A minibinder at the surface of a DUF952 protein

The target was a DUF952 domain-containing protein from Alphaproteobacteria, possibly one domain of a longer chain. The site was a stretch of strands and adjoining loops, and the binder was a helical minibinder of 69 residues. All structures and outcomes described here were computed, and none was measured.

Target sequence: MGQVIYKILTVEADAQLQRDASLTQAGIDAADGYIHFSDAAQLETTLEAHFAGHDDLIILAVDAAACGAALRWEPSRDEVLFPHLYGPLKEEMVGARLRLNAARDGLSAFLNGAVA

Starting binder: QPVSREEAYQRLDERFRRLYEEARALLAGMEFPSEREARRARRRLVRDYRRGYPAEVRRVEERAAEAAR

Predicted structure:
């Protein structure tokens, strides 16, 4: 039971991930060269800062161990480590999903269930 | 009781992260003559982490390959 990390997707990006079993960094995260993830505390901050009022989001829960060596924890804002995936996000990495509305119904329960 | 390469990378990654986080916490609790010097210390820590982690991963791979002979 490794650490759980989270990715915010639009419904459209999640649908593409399920269709293709894979989703590249393009169209998810801009020209960073990796896919940004969050731990539980970072996720809530990210939702407030960048997704306020958005109402058709999918939150993916991913086991960090499932990402293998492509996952790097790197210093970013305020020198805090954030998980960065250098490679495609694959459907097989996804452990759970939450459909998240603007009211954030179910988010606390989802994050608590991912932490054991 | 050998560990797979993937498990070894994960264990090494966790150790580097823990050390970094502990060092960052220590720096945050230290007194510095100025905020500029405090930031310089934190940037030094970031630089050391960025340089040390990839180099250590490579060393571990090379030692594991030698041990498998």
């Amino acid at each position: 039971m490794g650490q759980v990390i989270y990715k915010i997707l639009t419904v459209e990006a999640d649908a593409q991930l399920q269709r293709d079993a894979s989703l590249t960094q393009a169209g998810i995260d801009a020209a960073d060269g990796y896919i940004h993830f969050s731990d539980a505390a970072q996720l809530e901050t990210t939702l407030e800062a960048h997704f306020a009022g958005h109402d058709d989001l999918i939150i993916l829960a991913v086991d960090a161990a499932a990402c293998g060596a492509a996952l790097r924890w790197e210093p970013s804002r305020d020198e805090v480590l954030f998980p960065h995936l250098y490679g495609p996000l694959k459907e097989e990495m996804v452990g759970a999903r939450l459909r998240l509305n603007a009211a954030r119904d179910g988010l606390s329960a989802f994050l608590n269930g991912a932490v054991a | 009781q050998p560990v797979s390469r993937e498990e070894a990378y994960q264990r090494l990654d966790e150790r580097f992260r823990r050390l970094y986080e502990e060092a960052r916490a220590l720096l945050a609790g230290m007194e510095f003559p100025s905020e500029r010097e405090a930031r310089r210390a934190r940037r030094r820590l970031v630089r050391d982490y960025r340089r040390g982690y990839p180099a250590e991963v490579r060393r571990v791979e090379e030692r594991a390959a030698e041990a498998a002979r």

The binder's first helix placed Q10 on target A65, R17 against target Q3, W73 and L81, and Y20, E21 and R24 along the target's P75 to L81 stretch. Its second helix set R42, V46, Y49 and Y53 against the target between R72 and L81. Each variant carried swaps in the binder and was compared with the reference, the best design up to that point.

Y9L+D13N greatly improved predicted binding. Y9 had made no lasting contact, and D13 had only grazed target W73. L9 now brushed target A69, and N13 hydrogen-bonded to the target backbone at A69 and L71. An amide can donate hydrogen bonds where a carboxylate cannot, which may explain the closer fit. Binder E6 also engaged target A69, and Q10 gained target G68. This variant became the reference.

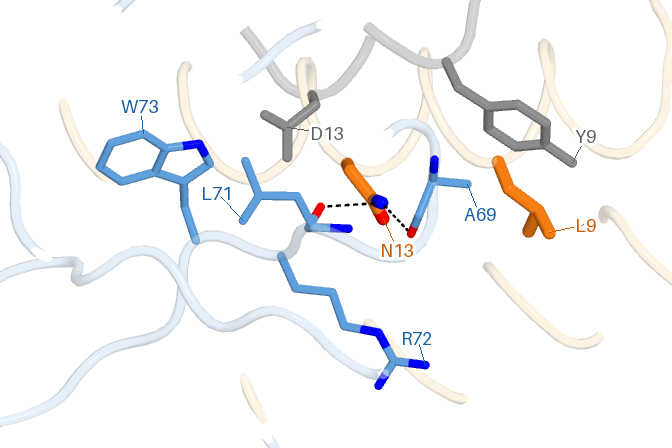
Y9L+D13N near target A69, L71, R72 and W73, with old side chains gray, new ones orange and target residues blue. Throughout, dashed lines are the polar contacts of just the one model drawn; some don't hold up in repeat predictions, and the text doesn't count them.

For Q10E+N13D, the predicted effect was strongly negative. Q10 had rested on target G68 and A69 and N13 had bonded to the nearby backbone, but the variant could not be placed with confidence. Two negative charges were probably poor partners for backbone carbonyls. Both swaps were dropped.

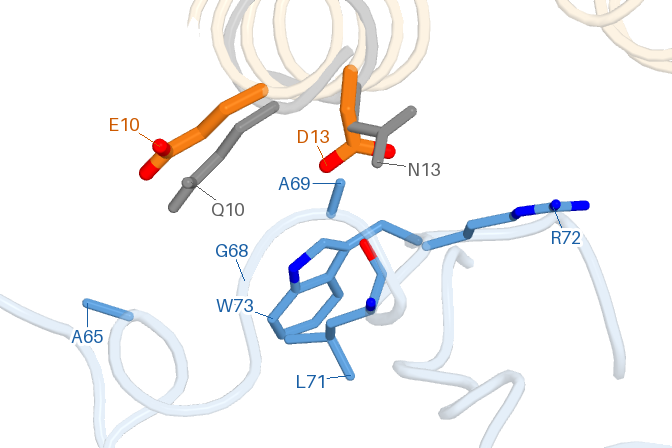
Q10E+N13D laid onto the reference pose, near target G68, A69 and L71.

R43S+R50E sharply reduced predicted binding and was set aside. S43 lost arginine's light touch on target E79. E50 lay against target P75 but, lacking a donor, could not keep R50's hydrogen bond to its backbone. The first helix also lost some of its hold on target G68 and A69.

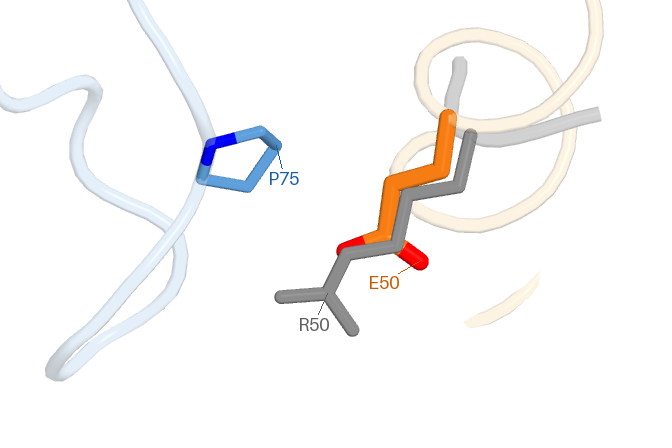
R50E beside target P75.

E6K+R50E also had a large negative predicted effect, leaving the reference in place. K6 gave up both E6's packing on target A69 and its backbone hydrogen bond, while E50 merely skimmed target P75. N13 lost both its backbone bonds too. The shared R50E cast suspicion on an acid at that position, although neither variant isolated it.

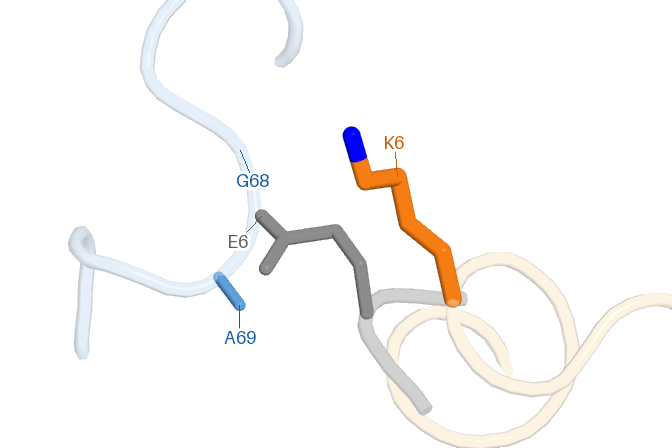
E6K beside target G68 and A69.

With E21D+R24K, predicted binding was much reduced. The shorter D21 hardly reached target L81, on which E21 had packed. K24 kept the backbone bond to target D78 and the packing on E79, but lost arginine's bond to the E79 backbone. Both charges were preserved, so reach and shape seemed to matter. Neither swap was kept.

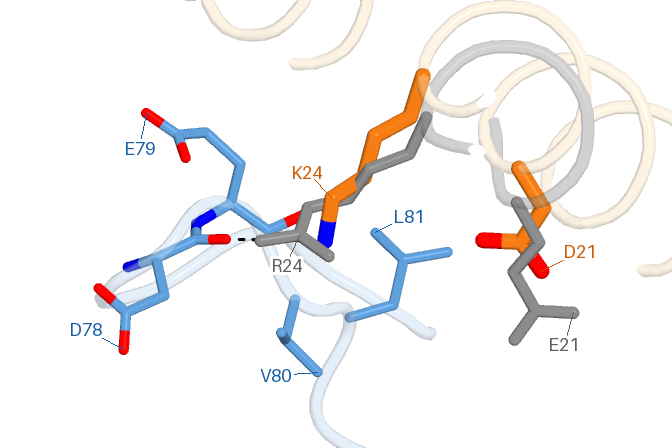
E21D+R24K beside target D78, E79, V80 and L81.

Q10I+R24Y improved predicted binding. I10 covered target G68 and A69 as glutamine had, but with a nonpolar side chain. Y24 gave up the backbone bond to target E79, yet still packed on that residue, bonded to the D78 backbone and added packing on V80. Binder L9, Y49 and V57 also settled onto target A69, L81 and R72, respectively. Broader nonpolar contact was a plausible cause, and this became the reference.

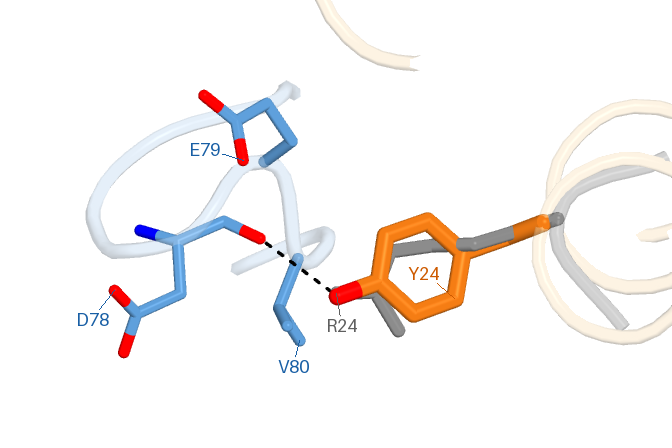
R24Y beside target D78, E79 and V80.

The predicted effect of Y20L+Y53F was strongly negative, and no reliable pose emerged. Y20 had packed on target P75 and L81 while bonding to the E79 backbone, a double role that leucine cannot fill. Y53, which had lain on target R72, lost only its hydroxyl. The reference stood.

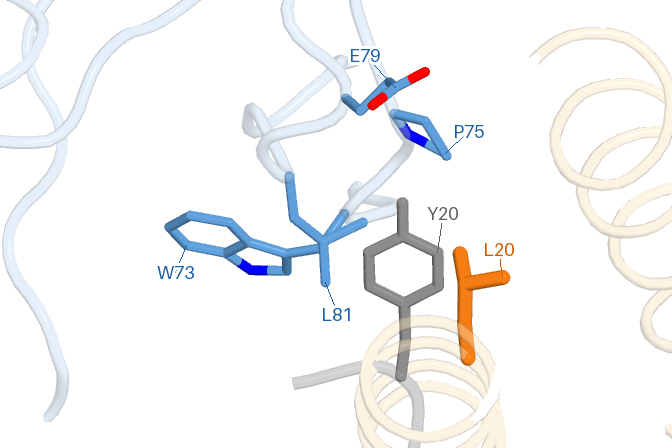
Y20L among target W73, P75, E79 and L81.

R17I+Y53F reduced predicted binding greatly and was discarded. The model could not settle on a placement. R17 had bonded to target Q3 and packed on W73 and L81, and isoleucine has neither its length nor its polar tip. The contribution of Y53F remained unresolved.

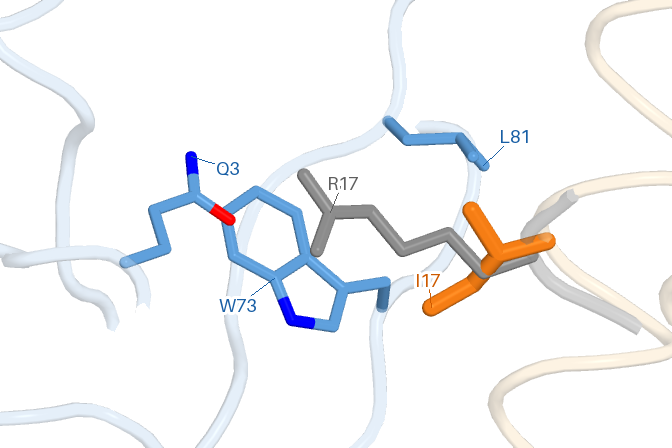
R17I near target Q3, W73 and L81.

Predicted binding fell steeply with L9V+R17W, which likewise lacked a dependable pose and was not kept. Valine may have been too short to replace L9 on target A69. Tryptophan offered bulk, but perhaps not the flexibility that let R17 cross target W73 and L81 and reach Q3.

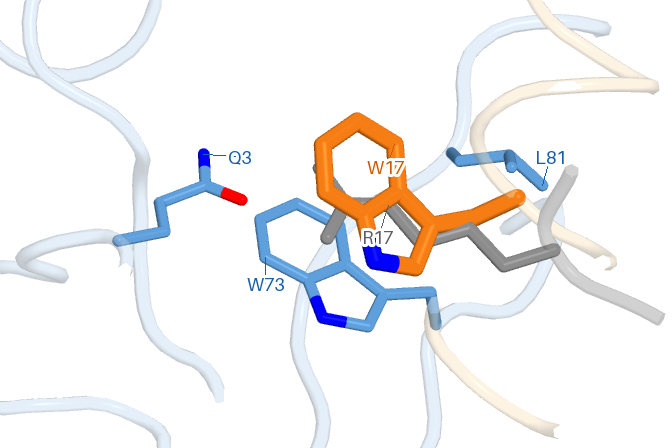
R17W near target Q3, W73 and L81.

L9F+R50Q had a strongly negative predicted effect. F9 did not hold leucine's contact with target A69, and Q50 did not hold arginine's bond to the target P75 backbone. Glutamine can donate a hydrogen bond, so its shorter reach or missing charge may have mattered. Binder E6 also lost its bond to target A69. Both swaps were dropped.

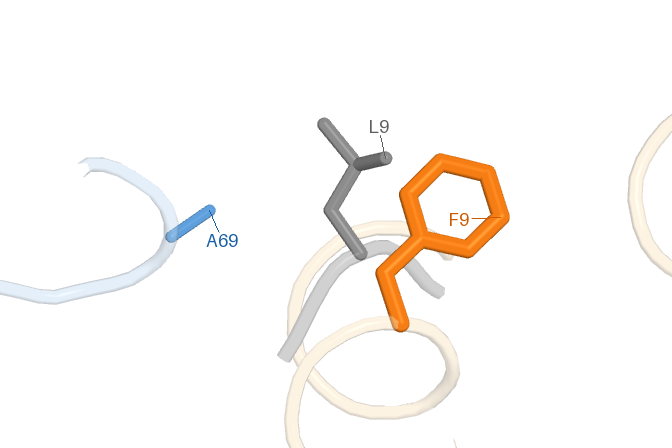
L9F beside target A69.

For L9F+Y53L, predicted binding was again far lower, so the reference stayed. The swaps replaced the side chains resting on target A69 and R72, and the resulting pose was too uncertain to interpret. A flat ring may suit the target arginine better than leucine does.

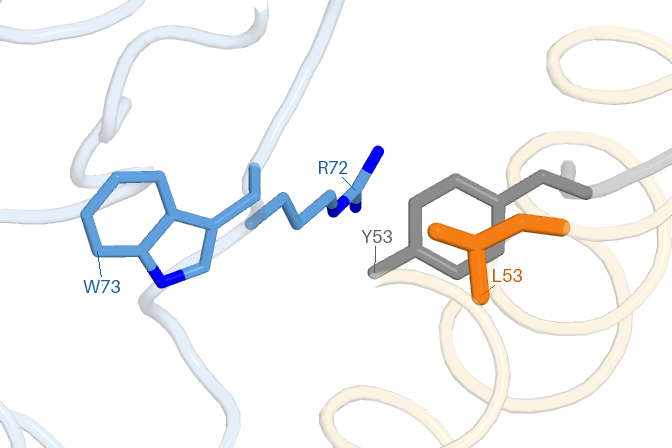
Y53L beside target R72 and W73.

E6W+R42L greatly reduced predicted binding and gave no trustworthy placement. E6 had bonded to the backbone of target A69, and R42 had formed a salt bridge with target E79. Trading polar anchors on both helices for hydrophobic groups probably cost too much, and neither swap was retained.

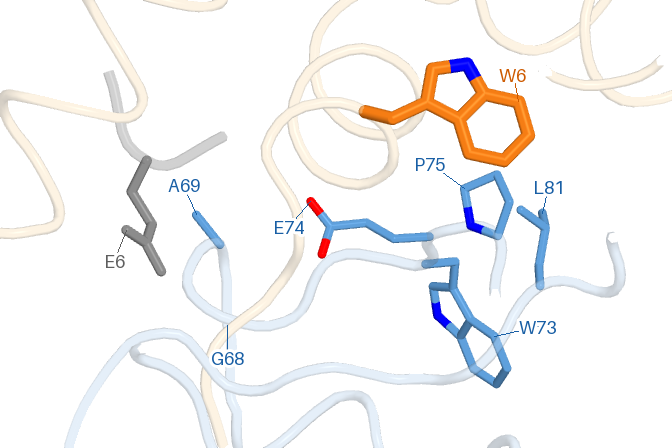
E6W laid onto the reference pose, with target G68, A69, W73 and nearby residues.

The predicted effect of L26E+V57A was positive. Position 26 had no lasting target contact before or after, and A57 gave up valine's packing on target R72. Elsewhere, binder R43 came to rest on target E79, and Y49 gained target E74 while leaving L81. The second helix may have shifted favorably, but the swapped residues' own contacts did not explain the gain. This variant became the reference.

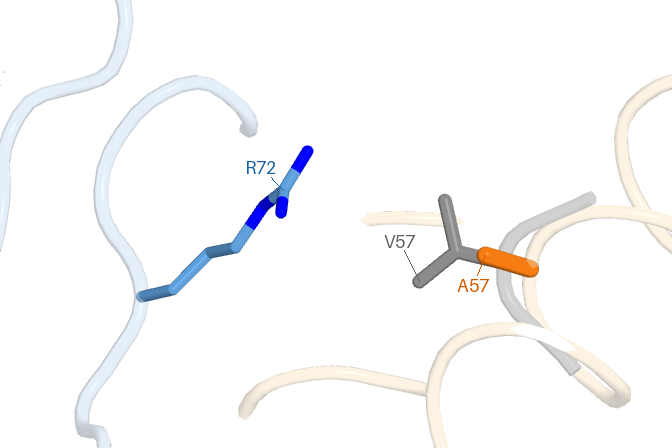
V57A beside target R72.

I10A+Y53T left predicted binding much reduced and was set aside. The smaller side chains no longer held target G68 and A69 or target R72, and binder E6 and L9 also came away from A69. Both positions seemed to need enough bulk to span the gap.

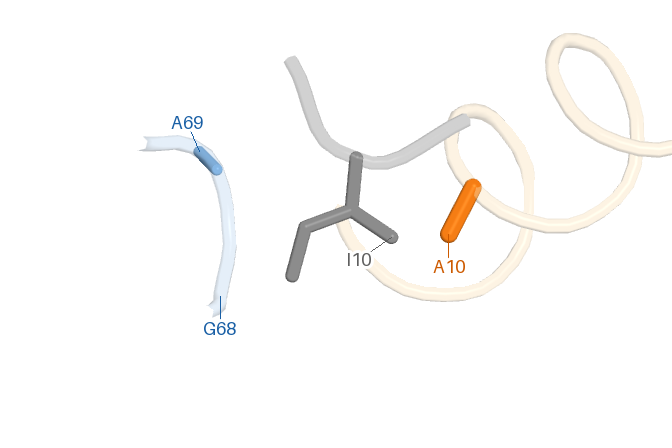
I10A beside target G68 and A69.

With L9Y+I10P, the predicted effect was large and negative, and no convincing pose was found. Both L9 and I10 had packed on target A69. Tyrosine had made no lasting contact in the starting binder, and proline, which lacks a backbone NH, may have distorted the helix. The reference was retained.

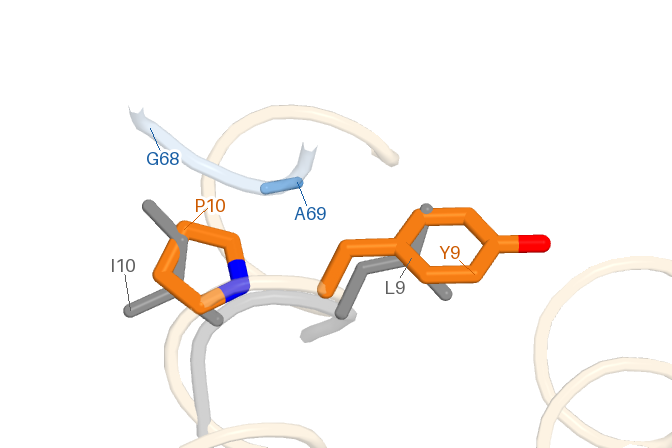
L9Y+I10P laid onto the reference pose, beside target G68 and A69.

Y24E+Y53L sharply reduced predicted binding. E24 lost all of tyrosine's contacts with target D78, E79 and V80, plausibly because it brought an acid toward two acids. L53 still packed on target R72, but binder R43 left target E79. Neither swap was carried forward.

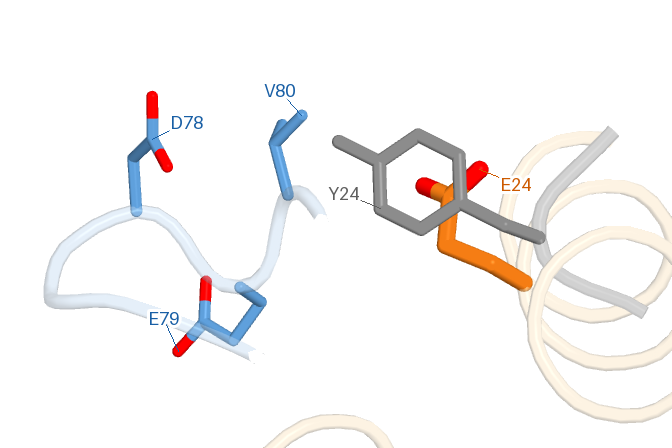
Y24E beside target D78, E79 and V80.

Predicted binding dropped heavily with I10K+Y53Q, and the pair was dropped too. K10 still covered target G68 and A69, though it brought a charge to that small nonpolar patch. Q53 scarcely met target R72, where tyrosine had packed, and binder R43 and Y49 lost their packing on target E79 and E74, respectively.

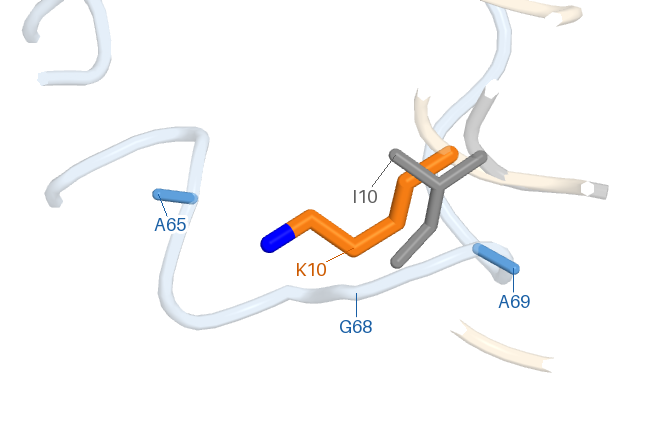
I10K beside target A65, G68 and A69.

L9I+R17L had a strongly negative predicted effect and was not adopted. I9 kept the contact with target A69. L17 packed on target W73 but lost arginine's bond to Q3 and its packing on L81, from which binder E21 also withdrew. The contacts pointed toward position 17, without proving it responsible.

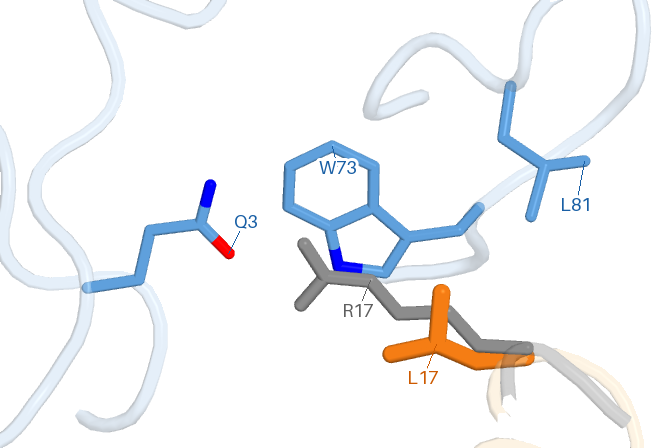
R17L near target Q3, W73 and L81.

The best design overall carried Y9L+D13N, Q10I+R24Y and L26E+V57A. Its interface was modelled with confidence, and its predicted binding was greatly improved over the start.

Final binder: QPVSREEALIRLNERFRRLYEEAYAELAGMEFPSEREARRARRRLVRDYRRGYPAEARRVEERAAEAAR

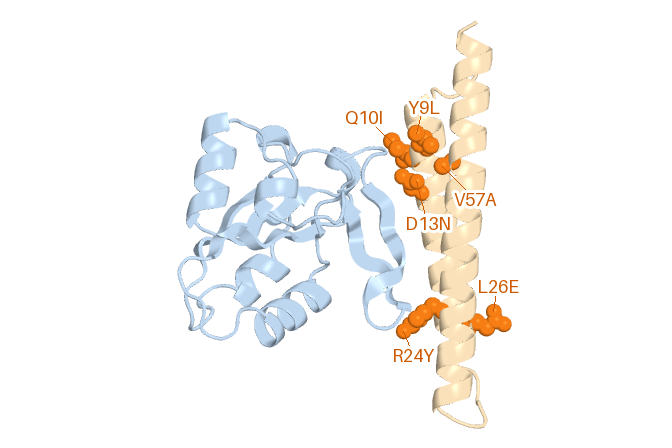
The final complex, with the target pale blue, the binder pale orange and the side chains that differ from the start as orange spheres.

Because every variant paired two swaps, preferences at single positions remained inferences. At the target's G68 to L71 stretch, the predictions favored aliphatic packing from binder L9 and I10, flanked by backbone hydrogen bonds from E6 and the neutral amide of N13. Around target W73, P75 and L81, they favored side chains that both pack and hydrogen-bond, namely binder R17, Y20 and Y49, supported by E21 and V46. At the acidic D78 and E79 of the target, they favored binder Y24 and salt bridges from R42 and R43 to E79. Binder R50 supplied a long donor for the target P75 backbone, and Y53 a ring against target R72, with every replacement of either falling in a poorer variant.

The predictions disfavored designs with acids at binder positions 13, 24 or 50, rings at 9, or a charge, alanine or proline at 10. They also weighed against shortening the side chains at 21 and 24, or giving up the polar groups at 6, 17, 20 and 42 for hydrophobic bulk.